# Shaping a minibinder against a Hyphomicrobium monooxygenase family protein

The target is an antibiotic biosynthesis monooxygenase family protein from Hyphomicrobium.

Target sequence: MSNDPIVVTLRLTPTDANAFQAFLAEILPDTRKAKGCRFCKTYVGRDNAGDFLLLQEWDSPADQQAYMAWRESTGVLQKFLGHLAKPADVSIWTLDPA

Starting binder sequence: MSEKEKEKERLKKELEEAAAEAQRLRRENGKIDKAAVKRAYSAFLKYFYFVKANPELKVDVFFGRDIKTGEVYRIAV

In silico complex, binder last:
Amino acid sequence: MSNDPIVVTLRLTPTDANAFQAFLAEILPDTRKAKGCRFCKTYVGRDNAGDFLLLQEWDSPADQQAYMAWRESTGVLQKFLGHLAKPADVSIWTLDPA
Amino acid sequence: MSEKEKEKERLKKELEEAAAEAQRLRRENGKIDKAAVKRAYSAFLKYFYFVKANPELKVDVFFGRDIKTGEVYRIAV
Repeated sequence: MSNDPIVVTLRLTPTDANAFQAFLAEILPDTRKAKGCRFCKTYVGRDNAGDFLLLQEWDSPADQQAYMAWRESTGVLQKFLGHLAKPADVSIWTLDPA
Repeated sequence: MSEKEKEKERLKKELEEAAAEAQRLRRENGKIDKAAVKRAYSAFLKYFYFVKANPELKVDVFFGRDIKTGEVYRIAV
């Protein structure tokens, strides 16, 4: 596995967009403080306010994996799951040296 | 452990095994195995909707699906 930076995208469909936005505002500051997190940004669909895109960049896959382990230990992921109407779509991208 | 907790753990294990198998086949074959990713996604849907229907159950891991490849793996926000 490369130690190159990765970008993670999450496409999320909440049952209540306003409640979900408030939840993200509550938890994402800790994401941004995690070792190796370069940024975490949220976007809403231009044509569908119930459609969310989270965009994160990490220094390395190992840093992102350590962050995942931390979130798993806190109980936050159970609350996050409770907000979703359907399964999350995700994509992981690596740096293209071009 | 309650019967619902046992079922959650069974579904989680089936998902984890199916997801790992699909990833192993991709590494070995150098390409996505469509049947394996479909099996993993089927297991993912069963797990997801079971835990949604039973909100009292403890959930400490979260999964997502890569729409481009069909692969399922653990994620966090």

All structures and effects on binding described here are computed, not measured.

## Along the target's strand

Q: Round 1 makes the substitution Y73I in the binder's second strand, where the tyrosine rests on target V90 and I92. What does a smaller, branched side chain do here?

A: It is predicted to stabilize the complex greatly, and this design becomes the parent, the best so far and the basis for further substitutions. I73 touches only target V90. Elsewhere, binder F48 and V59 reach target L84 and L77, respectively, binder Y49 trades packing on target P87 for a hydrogen bond to the backbone of target A85, and binder V61 leaves target E72. Isoleucine favors strands, and its compact shape may let the whole binder settle better.

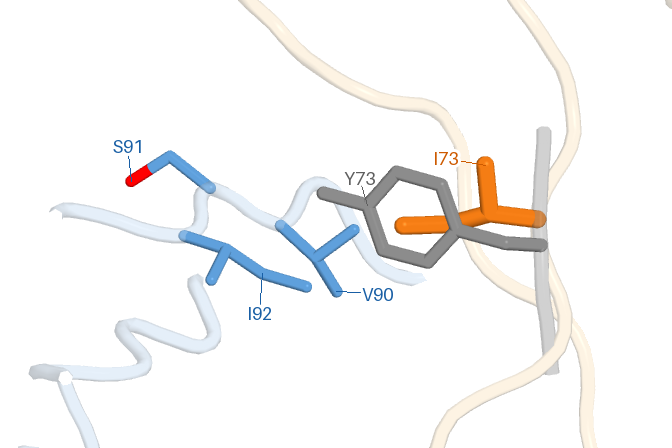
Y73I beside target V90, S91 and I92, with the old side chain in gray, the new one in orange and target residues in blue. In every panel, a dashed line is a polar contact in that particular model; a bond that most other predictions lack is treated as absent in the text.

Q: Binder loop residue I67 lies against target D89, V90 and S91, and its backbone hydrogen-bonds to that of V90. How does I67T fare in round 2?

A: Predicted stability is about the same, so the parent stays. Threonine keeps the backbone bond and the contact with target D89 but gives up the other packing, which suggests that this packing contributes little.

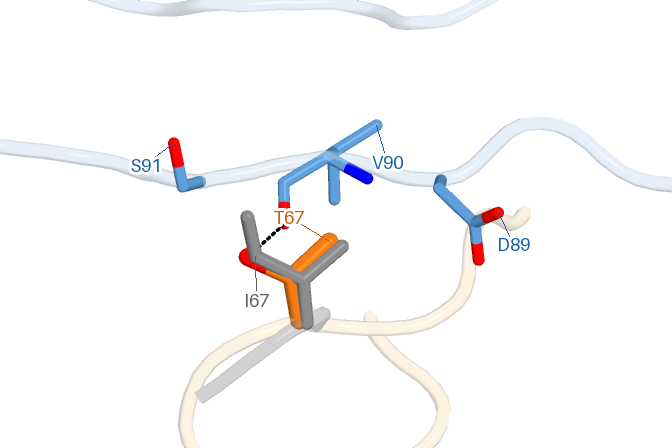
I67T next to target D89, V90 and S91.

## Around target Q78 and L81

Q: In the loop after the binder's second helix, P55 makes a backbone hydrogen bond to target Q78. What follows from P55N in round 3?

A: The substitution is predicted to destabilize the complex severely and is dropped. The variant has no reliable modelled placement on the target. Asparagine has a backbone carbonyl too, so the loss may lie in proline's ring, which restricts the loop's shape.

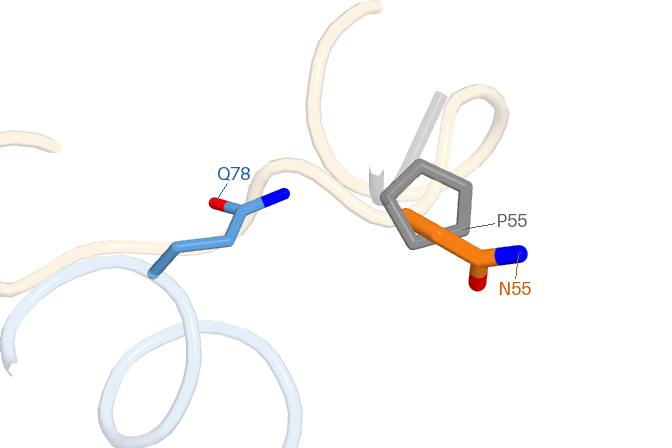
P55N near target Q78, with the variant overlaid on the parent's pose.

Q: Round 4 tries P55Y at the same link to target Q78. How does an aromatic residue compare with proline?

A: Strong destabilization is predicted, and the parent keeps P55. Again the binder cannot be placed with confidence. A similar result from such different side chains supports the idea that proline's rigidity is what matters.

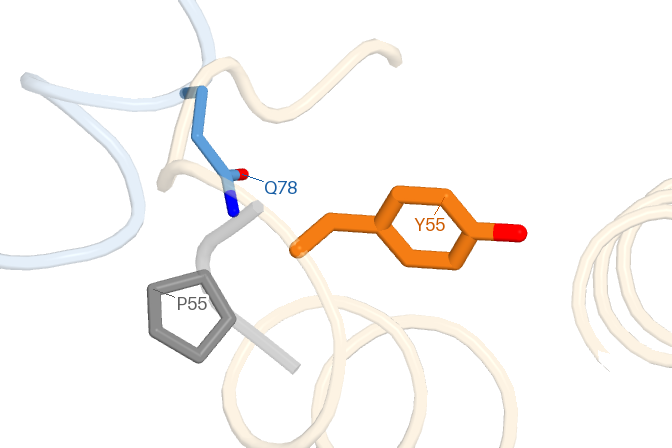
P55Y near target Q78, with the variant superimposed on the parent's pose.

Q: K52, in the binder's second helix, leans on target L81 and hydrogen-bonds to the backbone of target G82 and L84. What does K52F do in round 5?

A: It is predicted to destabilize the complex greatly and is not kept. No dependable pose emerges. Lysine's amino group suits the exposed carbonyls at the end of a helix, like this one in the target, and phenylalanine probably suffers because its side chain cannot donate hydrogen bonds to them.

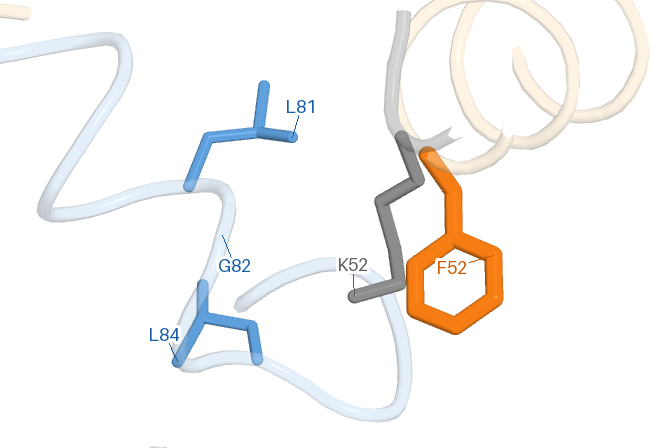
K52F with target L81, G82 and L84, the variant laid onto the parent's pose.

## The binder's strands and neighboring loops

Q: Round 6 introduces I75D just past the binder's second strand, where isoleucine touches target V8 and V90. What is the effect of a charge here?

A: The prediction is a large loss of stability, so I75 stays. The variant's pose is too uncertain to assign contacts. A likely cause is the cost of stripping water from a carboxylate to set it against nonpolar valines.

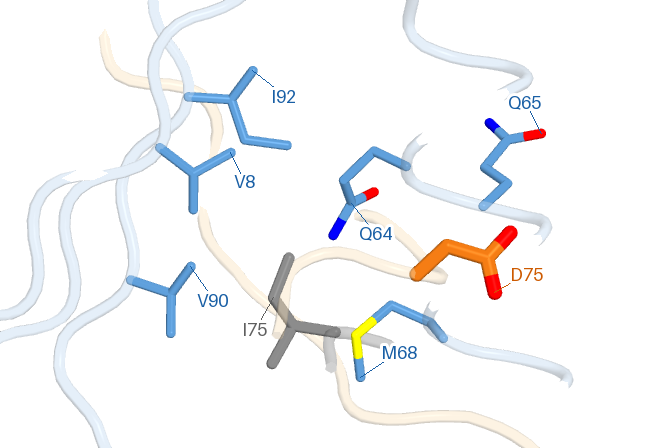
I75D among target V8, Q64, Q65, M68, V90 and I92.

Q: R74, in the binder's second strand, lies against target M68 and E72 and forms a salt bridge with the latter. How does the complex respond to R74M in round 7?

A: Methionine is predicted to destabilize it sharply, and the parent is unchanged. M74 makes no lasting contact with the target, and the binder shifts. Binder K58 and V59 now engage target E72, while binder F48 and V51 lose target L81 and binder F62 loses target L84. The salt bridge, which methionine cannot form, seems to help fix the binder's position.

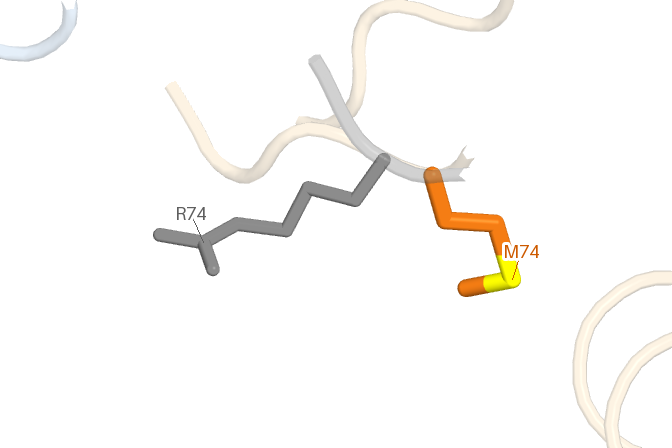
R74M, with the parent binder laid onto the new pose and no target residue near enough to draw.

Q: Round 8 returns to binder I67, with its packing on target D89, V90 and S91 and its backbone bond to V90. What about I67Y?

A: This is predicted to destabilize the complex and is set aside. Tyrosine keeps the same partners and the backbone bond, so the contacts do not explain the result. Since threonine is tolerated, the site may prefer a compact side chain that branches near the backbone.

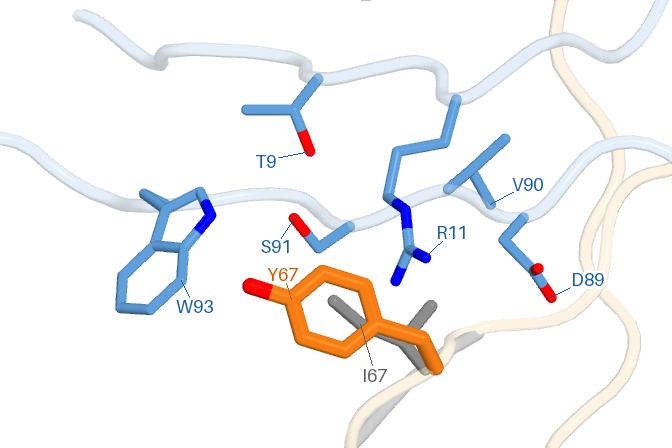
I67Y alongside target T9, R11, D89, V90, S91 and W93.

Q: Binder loop residue F62 sits in a hydrophobic patch formed by target L77, F80, L81, L84 and A88. What happens with F62A in round 9?

A: Alanine is predicted to stabilize the complex, and the variant becomes the parent. A62 still touches target L77, F80 and L81. Binder V59 moves from target L77 to L81, binder I73 gains target I92, and binder I75 gains target L10. Binder Y49 loses its bond to target A85, and binder V51 leaves target L81. Perhaps the ring, for all its contacts, keeps other parts of the binder from seating closely.

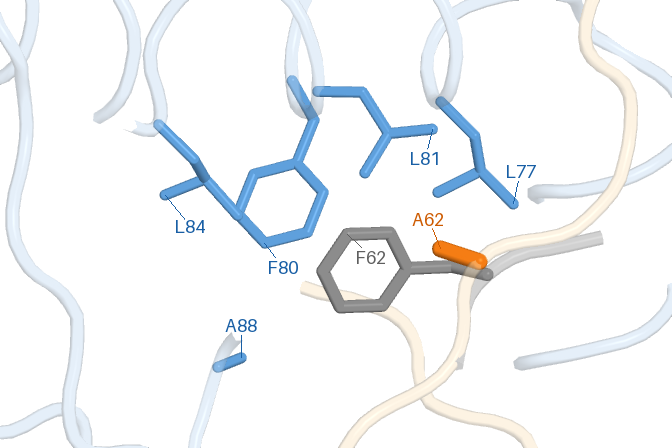
F62A facing target L77, F80, L81, L84 and A88.

Q: D66, in the binder's first strand, only grazes target V90. What comes of D66I in round 10?

A: A much less stable complex is predicted, so the aspartate remains. I66 finds no consistent partner on the target, and the pose moves. Some contacts form, including binder K58 with target E72, but hydrogen bonds from binder K52 to target G82 and from binder P55 to target Q78 disappear. The aspartate may support the binder's local shape, as its own target contact is too slight to explain the change.

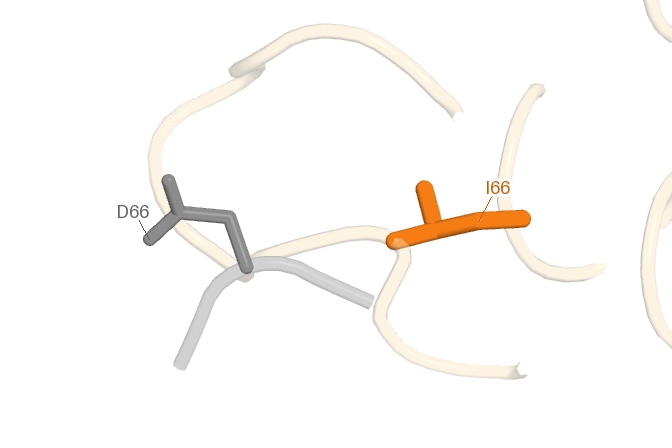
D66I, with the parent binder overlaid on the new pose and no target residue within drawing range.

Q: In the current parent, binder R74 touches target M68 and pairs with target E72. How does R74V perform in round 11?

A: It is predicted to destabilize the complex heavily and is discarded. No trustworthy pose is found. Valine suits strands, but like methionine it is uncharged, which again points to the salt bridge.

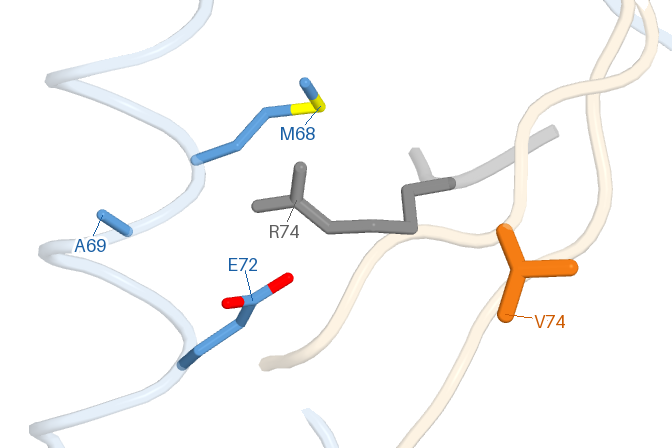
R74V near target M68, A69 and E72, with the variant placed on the parent's pose.

Q: Binder I75 now nestles against target L10, F80 and V90. What does trimming it with I75A do in round 12?

A: Predicted stability falls steeply, and the parent keeps isoleucine. A75 only brushes target M68 and V90. Binder I73 also loses target I92, though binder V61 gains target E72. Together with I75D, this suggests that the site needs both nonpolar character and enough bulk to fill it.

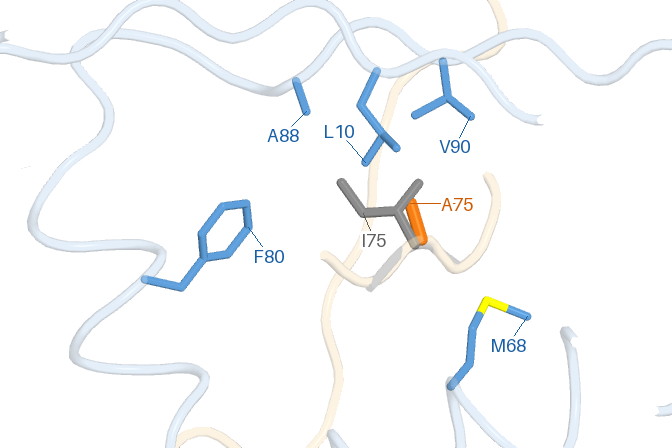
I75A amid target L10, M68, F80, A88 and V90.

## Contacts with the target's backbone and Q78

Q: R65, in the binder's first strand, pairs backbone to backbone with target A88 and V90. Does R65K make a difference in round 13?

A: It is predicted to leave stability essentially unchanged, and the parent is retained. Lysine makes the same backbone bonds and keeps the positive charge, which probably makes it an even exchange.

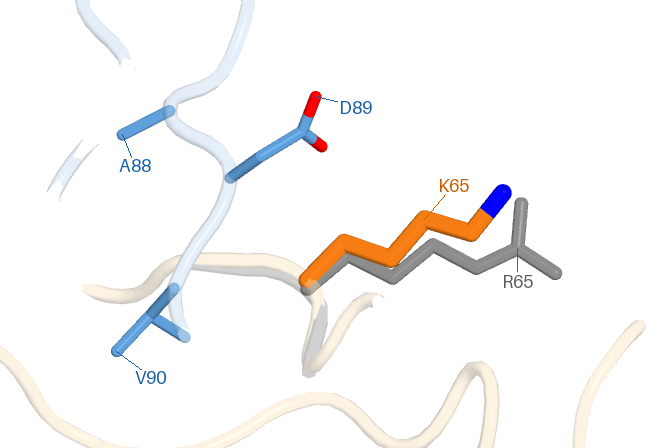
R65K beside target A88, D89 and V90.

Q: Binder loop residue L57 hydrogen-bonds through its backbone to target Q78. What is the result of L57S in round 14?

A: The complex is predicted to be about as stable as before, so the substitution is not carried forward. Serine keeps the bond, while binder F48 gains target A85 and binder V51 and K52 gain target L81. The leucine side chain appears dispensable, plausibly because the backbone makes the contact.

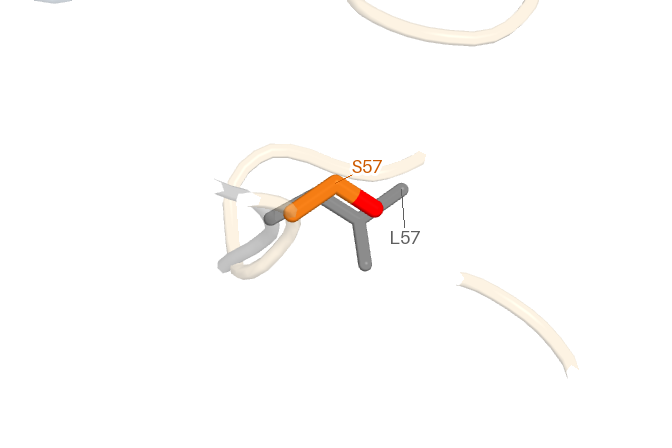
L57S, with no target residue close enough to show.

Q: Binder loop residue K68 lies against target W93 and hydrogen-bonds to the backbone of target I92. Where does K68N lead in round 15?

A: It is predicted to stabilize the complex and gives a new parent. N68 only skims target S91, I92 and W93, so its own contacts do not account for the gain. Farther away, binder V51 and K52 pick up target L81, and a backbone bond to target Q78 passes from binder P55 to V59. The shorter side chain may permit a better overall fit, although L57S brings the same L81 contacts with no predicted benefit.

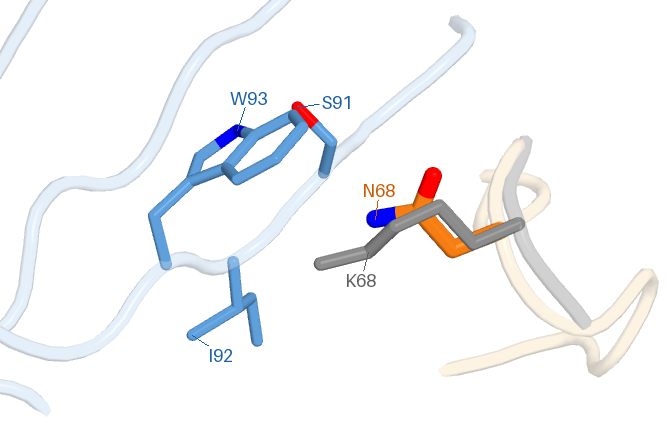
K68N next to target S91, I92 and W93.

Q: Binder K52 now rests on target L81 and hydrogen-bonds to the backbone of target L81, G82 and L84. How does K52Y turn out in round 16?

A: Tyrosine is predicted to destabilize the complex, so lysine stays. Y52 makes only glancing contact with target T15, L84 and A85. Binder F48 and V51 lose target L81 as binder A62 gains it, and binder L45 loses target P87. As with phenylalanine, the likely problem is that an aromatic side chain cannot reproduce lysine's bonds at the end of the target helix.

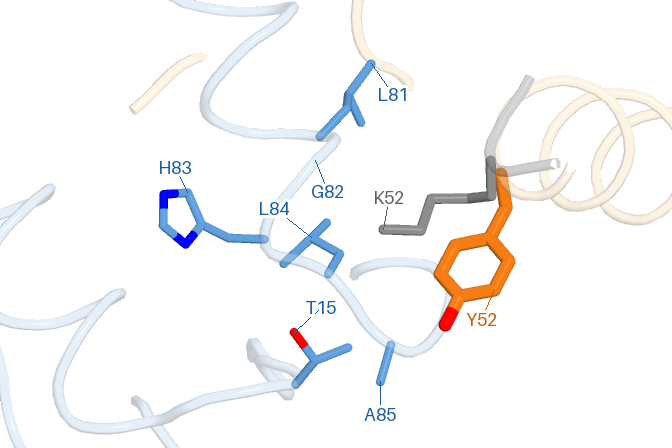
K52Y with target T15, L81, G82, H83, L84 and A85.

## The whole interface

The best design overall is the one from round 15. It carries Y73I, F62A and K68N and is predicted to form a far more stable complex than the starting binder.

Final binder sequence: MSEKEKEKERLKKELEEAAAEAQRLRRENGKIDKAAVKRAYSAFLKYFYFVKANPELKVDVAFGRDINTGEVIRIAV

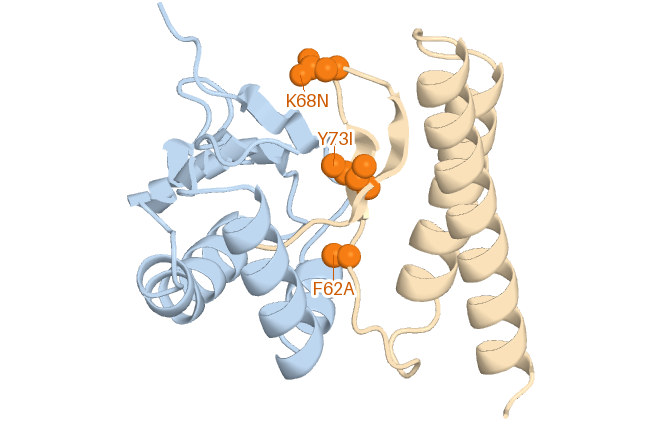
The final complex, with the target in pale blue, the binder in pale orange and the side chains changed by Y73I, F62A and K68N as orange spheres.

The predictions favor a binder with lysine at 52 to bond to the target backbone around L81 to L84, arginine at 74 to pair with target E72, and a substantial hydrophobic side chain at 75 against target L10, F80 and V90. They also favor keeping binder P55 and D66, probably for the shape they give the chain.

Binder positions 65 and 67 pair with the target backbone around V90, with arginine or lysine serving at 65 and isoleucine or threonine at 67. In the modelled complex, binder F44, L45, F48 and Y49 gather on target P87, and binder A76 and V77 engage the region around target Y67, though no substitution tests these positions.

Smaller residues are favored at binder 73 (isoleucine), 62 (alanine) and 68 (asparagine), even at the cost of direct contacts. The predictions argue against aromatic residues at binder 52, tyrosine at 67, isoleucine at 66, replacing the proline at 55, nonpolar residues at 74, and a negative charge or a very small side chain at 75.